The target was a bacterial polyketide cyclase: MWTTAETATTPLPRDRVWEAVRDLHTGALTYSGADGFELHGPFAVGTELTVTPEGQESIRSTIAVLEPGRTYADVTEFGDVRLTFRYDLEDGPGDDTAGEPAGTVVRYSLTIDGPGADAVGPELGPQISADFPESLAALLAESERRAGRSRLDA

The starting design was a 66-residue minibinder: LLSFFDSPEEFVEFLQAAFRRASGGKPAIEYLEELAKDVPPELRPAVERLAEKFRRIEERRRRREQ

Here is the predicted structure of the unmutated complex.
């Protein structure tokens, strides 16, 4: 097994970040730099989805973990190798001295499993994770834009 | 590495899935360019096409940002 992760924070409440994660993976949310997602059934463990990276052929994946407000993961298999892309959301520490809300800590991770993982992970892992900071930042920036737009439209 | 995949085509599909975002940045492009030199000759065009696709997408992204 081989794993890599990127962590970032946002002042948004965890439920607002979760809405963006859900809406991305159900196809309701698109933004510059996002993969395209098409869900083939209910938003639930076991449902297949189609992932279309920008300018690339589509890939099939399956929801493997779904804990509303907390965790989303999907899994794809290729021969002796299995890829799991996972989001984990936690409440941030906040700033009790200034009375500031907790915000959200977001972890985006890739796990490589299967008989090939020990060969594939070290070879490709650093290259795969090179864009995780940018990908996570784009999701959080879009989440913050949505929150700001909602306040203005109220 | 190829021995862990059911076919050379599946290996290329794996590369696309692993990098979900097309560019993966300069490190991913550089890795694919070197990989193309090491794969069997019948796979080289497919790996080179993937690297070129990532390069074009990365260039488009940077133009939008700057």
């Amino acid at each position: 097994m081989w794993t890599t992760a990127e962590t970032a924070t946002t002042p948004l409440p965890r439920d607002r970040v979760w809405e963006a994660v859900r809406d991305l993976h159900t196809g309701a949310l698109t933004y510059s730099g996002a993969d395209g997602f098409e869900l083939h059934g209910p938003f639930a463990v076991g449902t297949e989805l189609t992932v279309t990276p920008e300018g690339q052929e589509s890939i099939r994946s399956t929801i493997a973990v779904l804990e509303p407000g907390r965790t989303y993961a999907d899994v794809t298999e290729f021969g002796d190798v299995r890829l799991t892309f996972r989001y984990d959301l936690e409440d941030g520490p906040g700033d009790d001295t200034a009375g500031e809300p907790a915000g959200t800590v977001v972890r985006y991770s890739l796990t490589i499993d299967g008989p090939g993982a020990d060969a594939v992970g070290p070879e490709l892992g650093p290259q795969i994770s090179a864009d995780f900071p940018e990908s996570l930042a784009a999701l959080l920036a879009e989440s913050e834009r949505r929150a700001g737009r909602s306040r203005l439209d109220a | 590495l190829l021995s862990f995949f059911d076919s050379p085509e599946e290996f290329v599909e794996f590369l696309q899935a692993a990098f979900r975002r097309a560019s993966g940045g300069k490190p991913a492009i550089e890795y694919l360019e070197e990989l193309a030199k090491d794969v069997p000759p019948e796979l080289r065009p497919a790996v080179e096409r993937l690297a070129e696709k990532f390069r074009r997408i990365e260039e488009r992204r940077r133009r939008r940002e700057q």

The site on the target combined a largely hydrophobic surface, including F78, V81, L83, V120, L124 and I128, with a polar loop around E54 to E57 and scattered acids such as D35, D74 and E123. Every structure and binding outcome here was computed, and none came from an assay. Each variant was compared with the template, the best design up to that point, and all substitutions were in the binder.

## Variant 1: F4Y

We begin with F4Y, which left predicted binding essentially unchanged. In the binder's N-terminal loop, either ring lay against target P115, G116 and A119, and the backbone hydrogen bond to D80 survived. The added hydroxyl found no partner on the target, and the template kept F4.

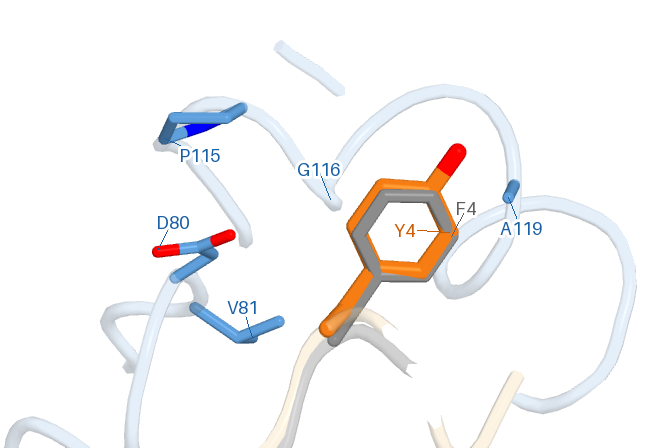
F4Y beside target D80, P115, G116 and A119, with the old side chain gray, the new one orange and target residues blue. Each close-up shows one of several predicted models, with close polar atoms joined by dashes; the description keeps to bonds found in a majority of the models.

## Variant 2: G25S

G25S was predicted to improve binding. This loop glycine had made no steady contact, whereas serine brushed target Q127, A130 and D131. Binder Q16 gained a hydrogen bond to the target's E57 backbone, though F4 lost its bond to D80. Such light contacts hardly explained the gain; serine may have steadied the loop. This became the template.

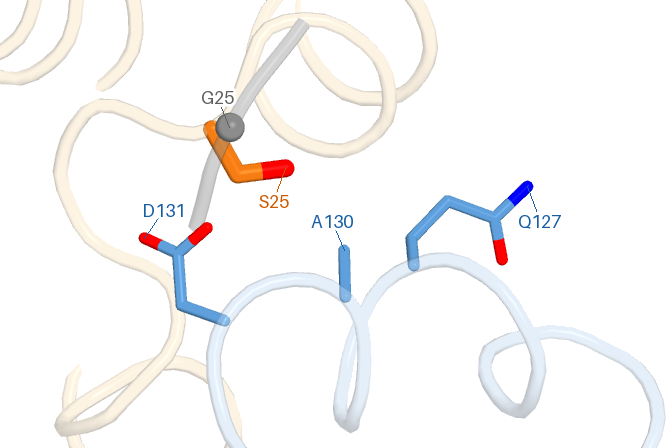
G25S near target Q127, A130 and D131.

## Variant 3: L2Y/P27V/K53R

With L2Y/P27V/K53R, predicted affinity increased. Loop position 2 had no steady contact before or after. In helix 2, valine added target Q127 to proline's contact with A130. In helix 3, lysine had only grazed target G55 and Q56, while arginine rested on Q56 and formed a salt bridge with E57. No single substitution could be credited, and all three were carried forward.

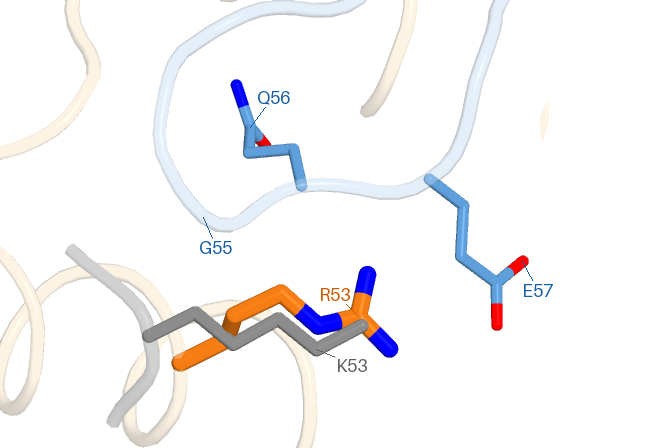
K53R beside target G55, Q56 and E57.

## Variant 4: Y31M

Y31M was expected to hurt binding. From helix 2, tyrosine had hydrogen-bonded to target E123 and leaned on E123, L124 and Q127. Methionine kept the last two but had no hydroxyl to offer the acid, a plausible reason for the decline. Y31 stayed.

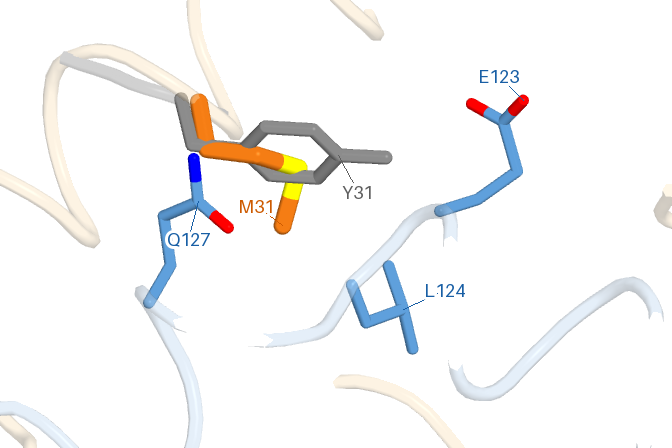
Y31M beside target E123, L124 and Q127.

## Variant 5: R20L

Predicted affinity decreased sharply with R20L. Just past helix 1, arginine had stretched across target V51, I59 and F85 to form a salt bridge with D74. The shorter, uncharged leucine sat against P53 and Q56 instead. Binder R21 took over the bridge but lost its contact with target Y108, apparently a poor exchange. R20 was retained.

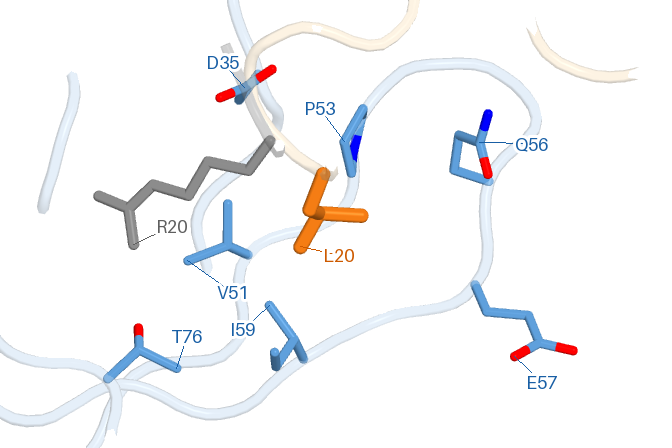
R20L among target V51, P53, Q56 and I59.

## Variant 6: D6F

D6F made no appreciable difference to predicted binding. The loop aspartate had scarcely reached target G79, and phenylalanine found no steady contact at all. A hydrophobic ring presumably offered little with nothing to rest on, and it was not kept.

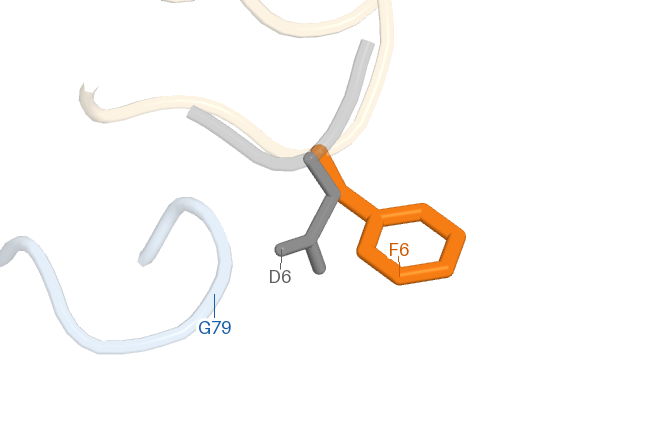
D6F near target G79.

## Variant 7: F14Y

The F14Y variant was expected to be a weaker binder. Both rings reached from helix 1 to target F78, V81, L83, V120 and L124. These neighbours were all nonpolar, so the likely cost was burying a hydroxyl without a partner. Nearby, binder A18 also lost touch with target L83. The template kept F14.

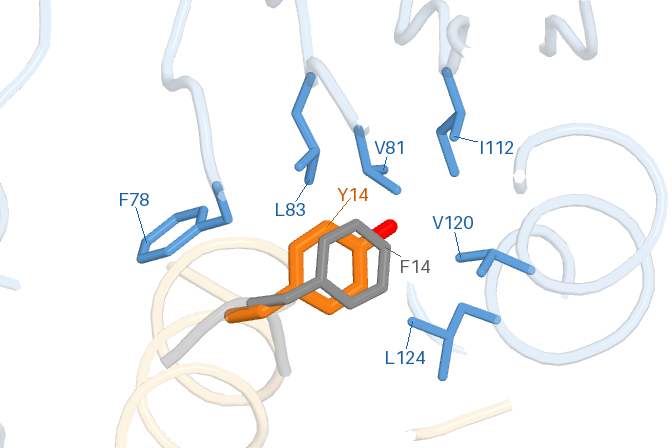
F14Y among target F78, V81, L83, V120 and L124.

## Variant 8: F54Y

F54Y was predicted to impair binding. In helix 3, tyrosine preserved phenylalanine's contact with target Q56 and even added a hydrogen bond to it. The contacts did not explain this result, though a bond that merely replaces one to water need not bring a net gain. F54 remained.

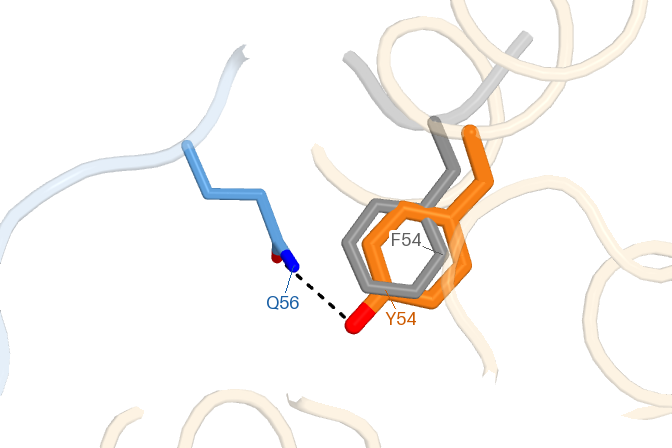
F54Y beside target Q56.

## Variant 9: Q16R

Predicted binding was improved by Q16R. Glutamine in helix 1 had hydrogen-bonded to the backbone of target E57; arginine lay along that residue and formed a salt bridge with it. Binder R53 also gained a hydrogen bond to the target's G55 backbone. A long, positive side chain seemed to suit this acidic loop, and R16 joined the template.

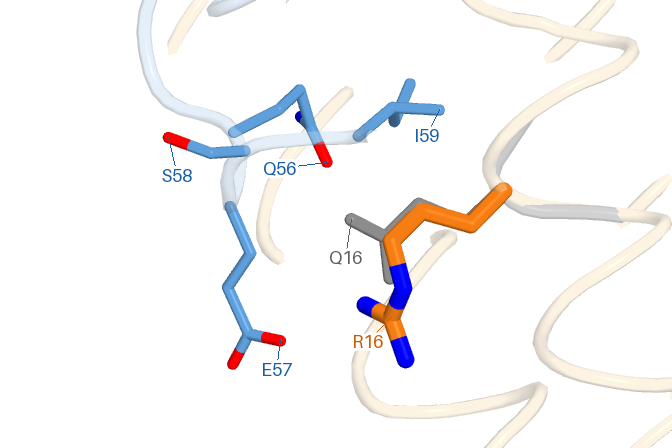
Q16R beside target Q56, E57 and S58.

## Variant 10: A17L

A17L was expected to hurt binding badly. Leucine met the same target residues as alanine, I59 and F78, while binder A18, R21 and R60 lost contacts with target L83, Y108 and E54, respectively. Helix 1 probably sat too close here to admit the extra bulk. Alanine stayed.

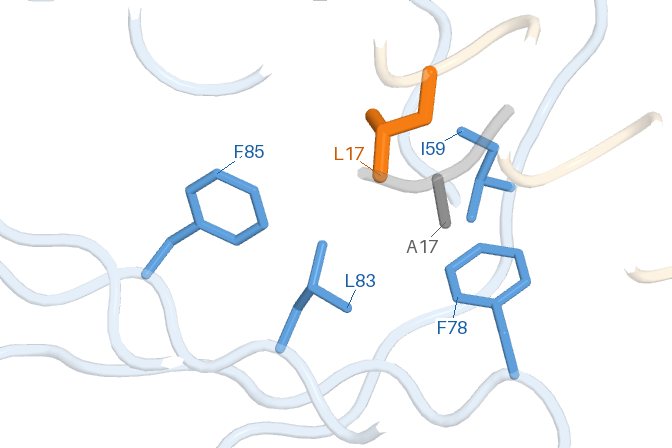
A17L among target I59, F78, L83 and F85.

## Variant 11: E10D

For E10D, predicted affinity was about the same. Glutamate in helix 1 had rested on target F78 and hydrogen-bonded to the G79 backbone, whereas the shorter aspartate only skimmed F78. Those contacts evidently counted for little, but with nothing gained, the template kept E10.

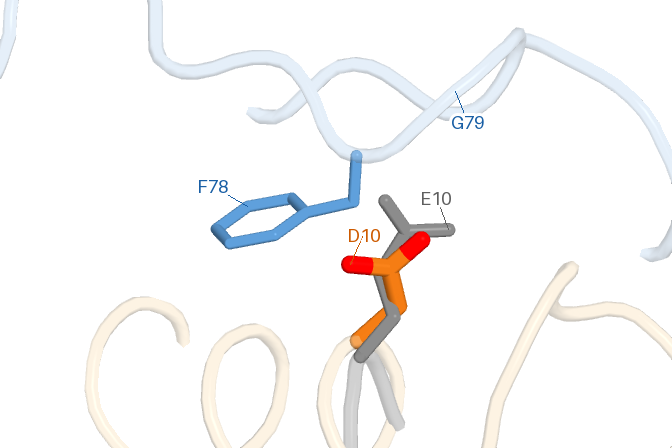
E10D near target F78 and G79.

## Variant 12: L50T

With L50T, predicted binding was reduced. Leucine had made only glancing contact with target Q56, threonine made no steady contact, and binder R53 lost its bond to the target's G55 backbone. Threonine favors helices less than leucine does, so it may have unsettled helix 3. It was dropped.

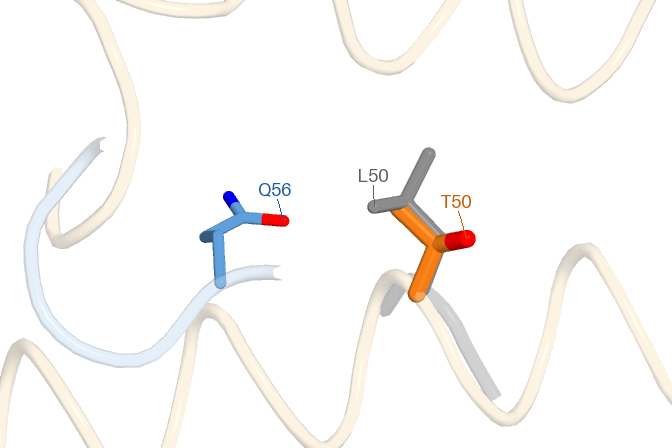
L50T near target Q56.

## Variant 13: R20K/Y31M/L50Y

R20K/Y31M/L50Y was expected to be a far weaker binder. The modelling could not place it reliably on the target, so there were no new contacts to read. It replaced the arginine bridging to target D74, the tyrosine bonded to E123 and a leucine near Q56. Y31M had already lowered predicted affinity alone, but the shares of the other two were unknown. The template stood.

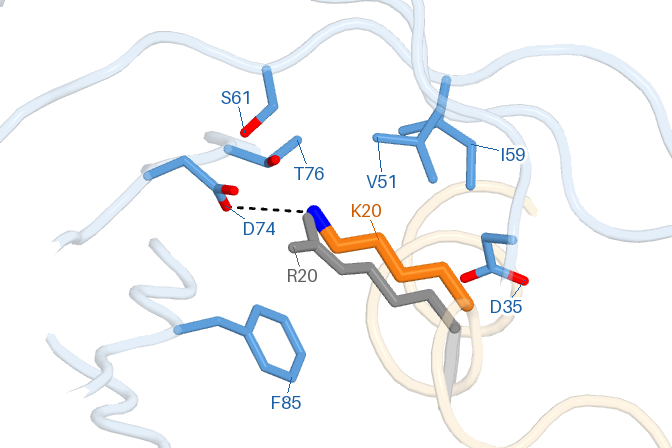
R20K with target V51, I59, D74 and F85.

## Variant 14: S23F

S23F was predicted to impair binding severely. The loop serine had sat lightly against target P53, E54 and Q56; phenylalanine instead met G33, E134 and S135. Despite new polar contacts elsewhere, binder R16 lost its bridge to target E57, and R21 lost its hold on G33 and F132. The large ring seemed to force a different pose, and S23 was retained.

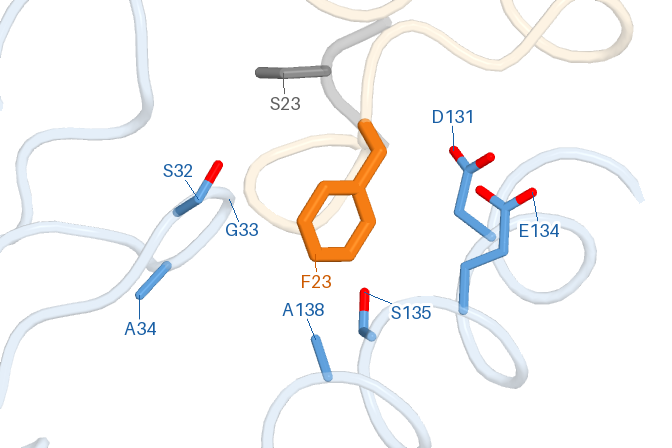
S23F near target G33, E134 and S135, with the old binder laid onto the new pose.

## Variant 15: F4K

Predicted affinity decreased with F4K. Phenylalanine had covered target P115, G116 and A119, but lysine only brushed A119. Since tyrosine had been tolerated here, this patch appeared to prefer a flat ring to a flexible, charged chain. F4 stayed.

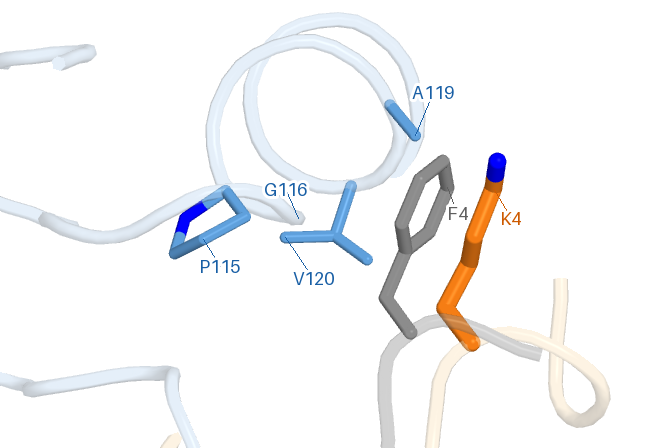
F4K near target P115, G116 and A119.

## Variant 16: Y31F

Y31F was expected to hurt binding. Like methionine, phenylalanine kept target L124 and Q127 but lost E123, and binder R16, R53 and R60 lost polar contacts with the target's E54 to E57 loop. Only the hydroxyl had been removed, which pointed to its hydrogen bond as the valuable feature. The template kept Y31.

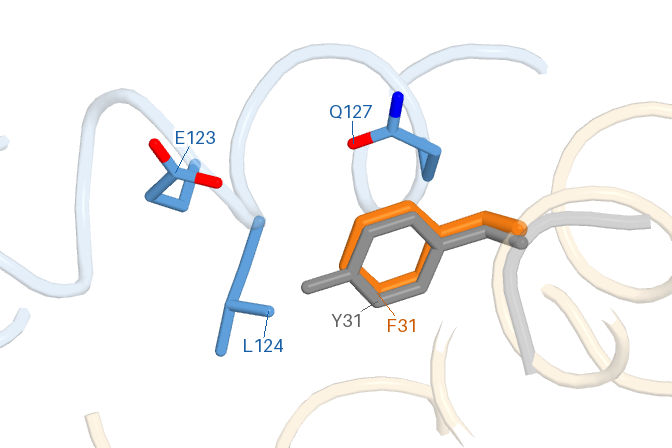
Y31F beside target E123, L124 and Q127.

## Variant 17: I57V

I57V was predicted to improve binding. Isoleucine in helix 3 had touched target E54, G55 and Q56; valine touched only E54, while binder S23 settled against Q56. The smaller side chain may have let the target loop fit more closely. This variant became the template.

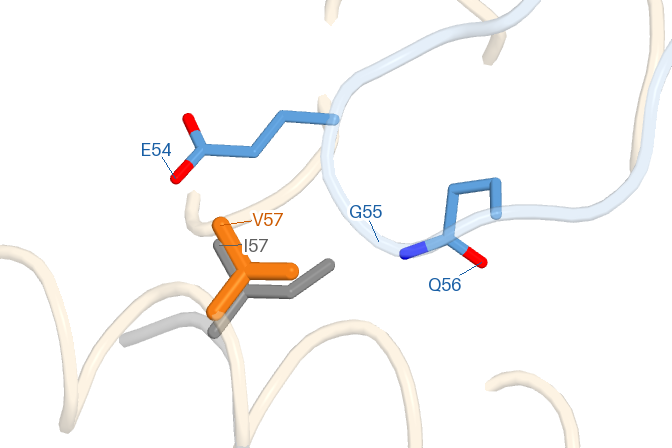
I57V beside target E54, G55 and Q56.

## The final design

That last template was the best overall, with a confidently modelled interface and much stronger predicted binding than the start. It carried L2Y/Q16R/G25S/P27V/K53R/I57V: LYSFFDSPEEFVEFLRAAFRRASGSKVAIEYLEELAKDVPPELRPAVERLAERFRRVEERRRRREQ

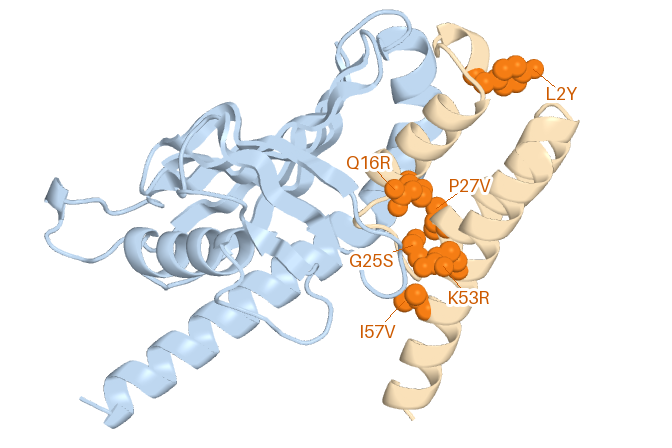
The final complex, with the target pale blue, the binder pale orange and side chains that differ from the start as orange spheres.

So what did this target want? The predictions favored a nonpolar ring at binder position 14 against the hydrophobic surface, a small residue at 17, and an aromatic ring at 4. They favored arginine at 20 to reach target D74, and tyrosine at 31 to hydrogen-bond with E123. Beside these, binder R21 held target D35, Y108 and F132, though it was never substituted.

Around the target's E54 to E57 loop, the predictions favored arginine at binder position 16, serine at 23, leucine at 50, phenylalanine at 54 and valine at 57. Arginine at 53 was supported only in combination, and in the final model both R16 and R53 bonded to the loop's backbone rather than forming salt bridges. Serine was preferred to glycine at 25, while the substitutions at 6 and 10 mattered little.

The things to avoid, by these predictions, were bulk at 17 or 23, an added hydroxyl at 14 or 54, lysine at 4, and the loss of either R20 or the hydroxyl of Y31.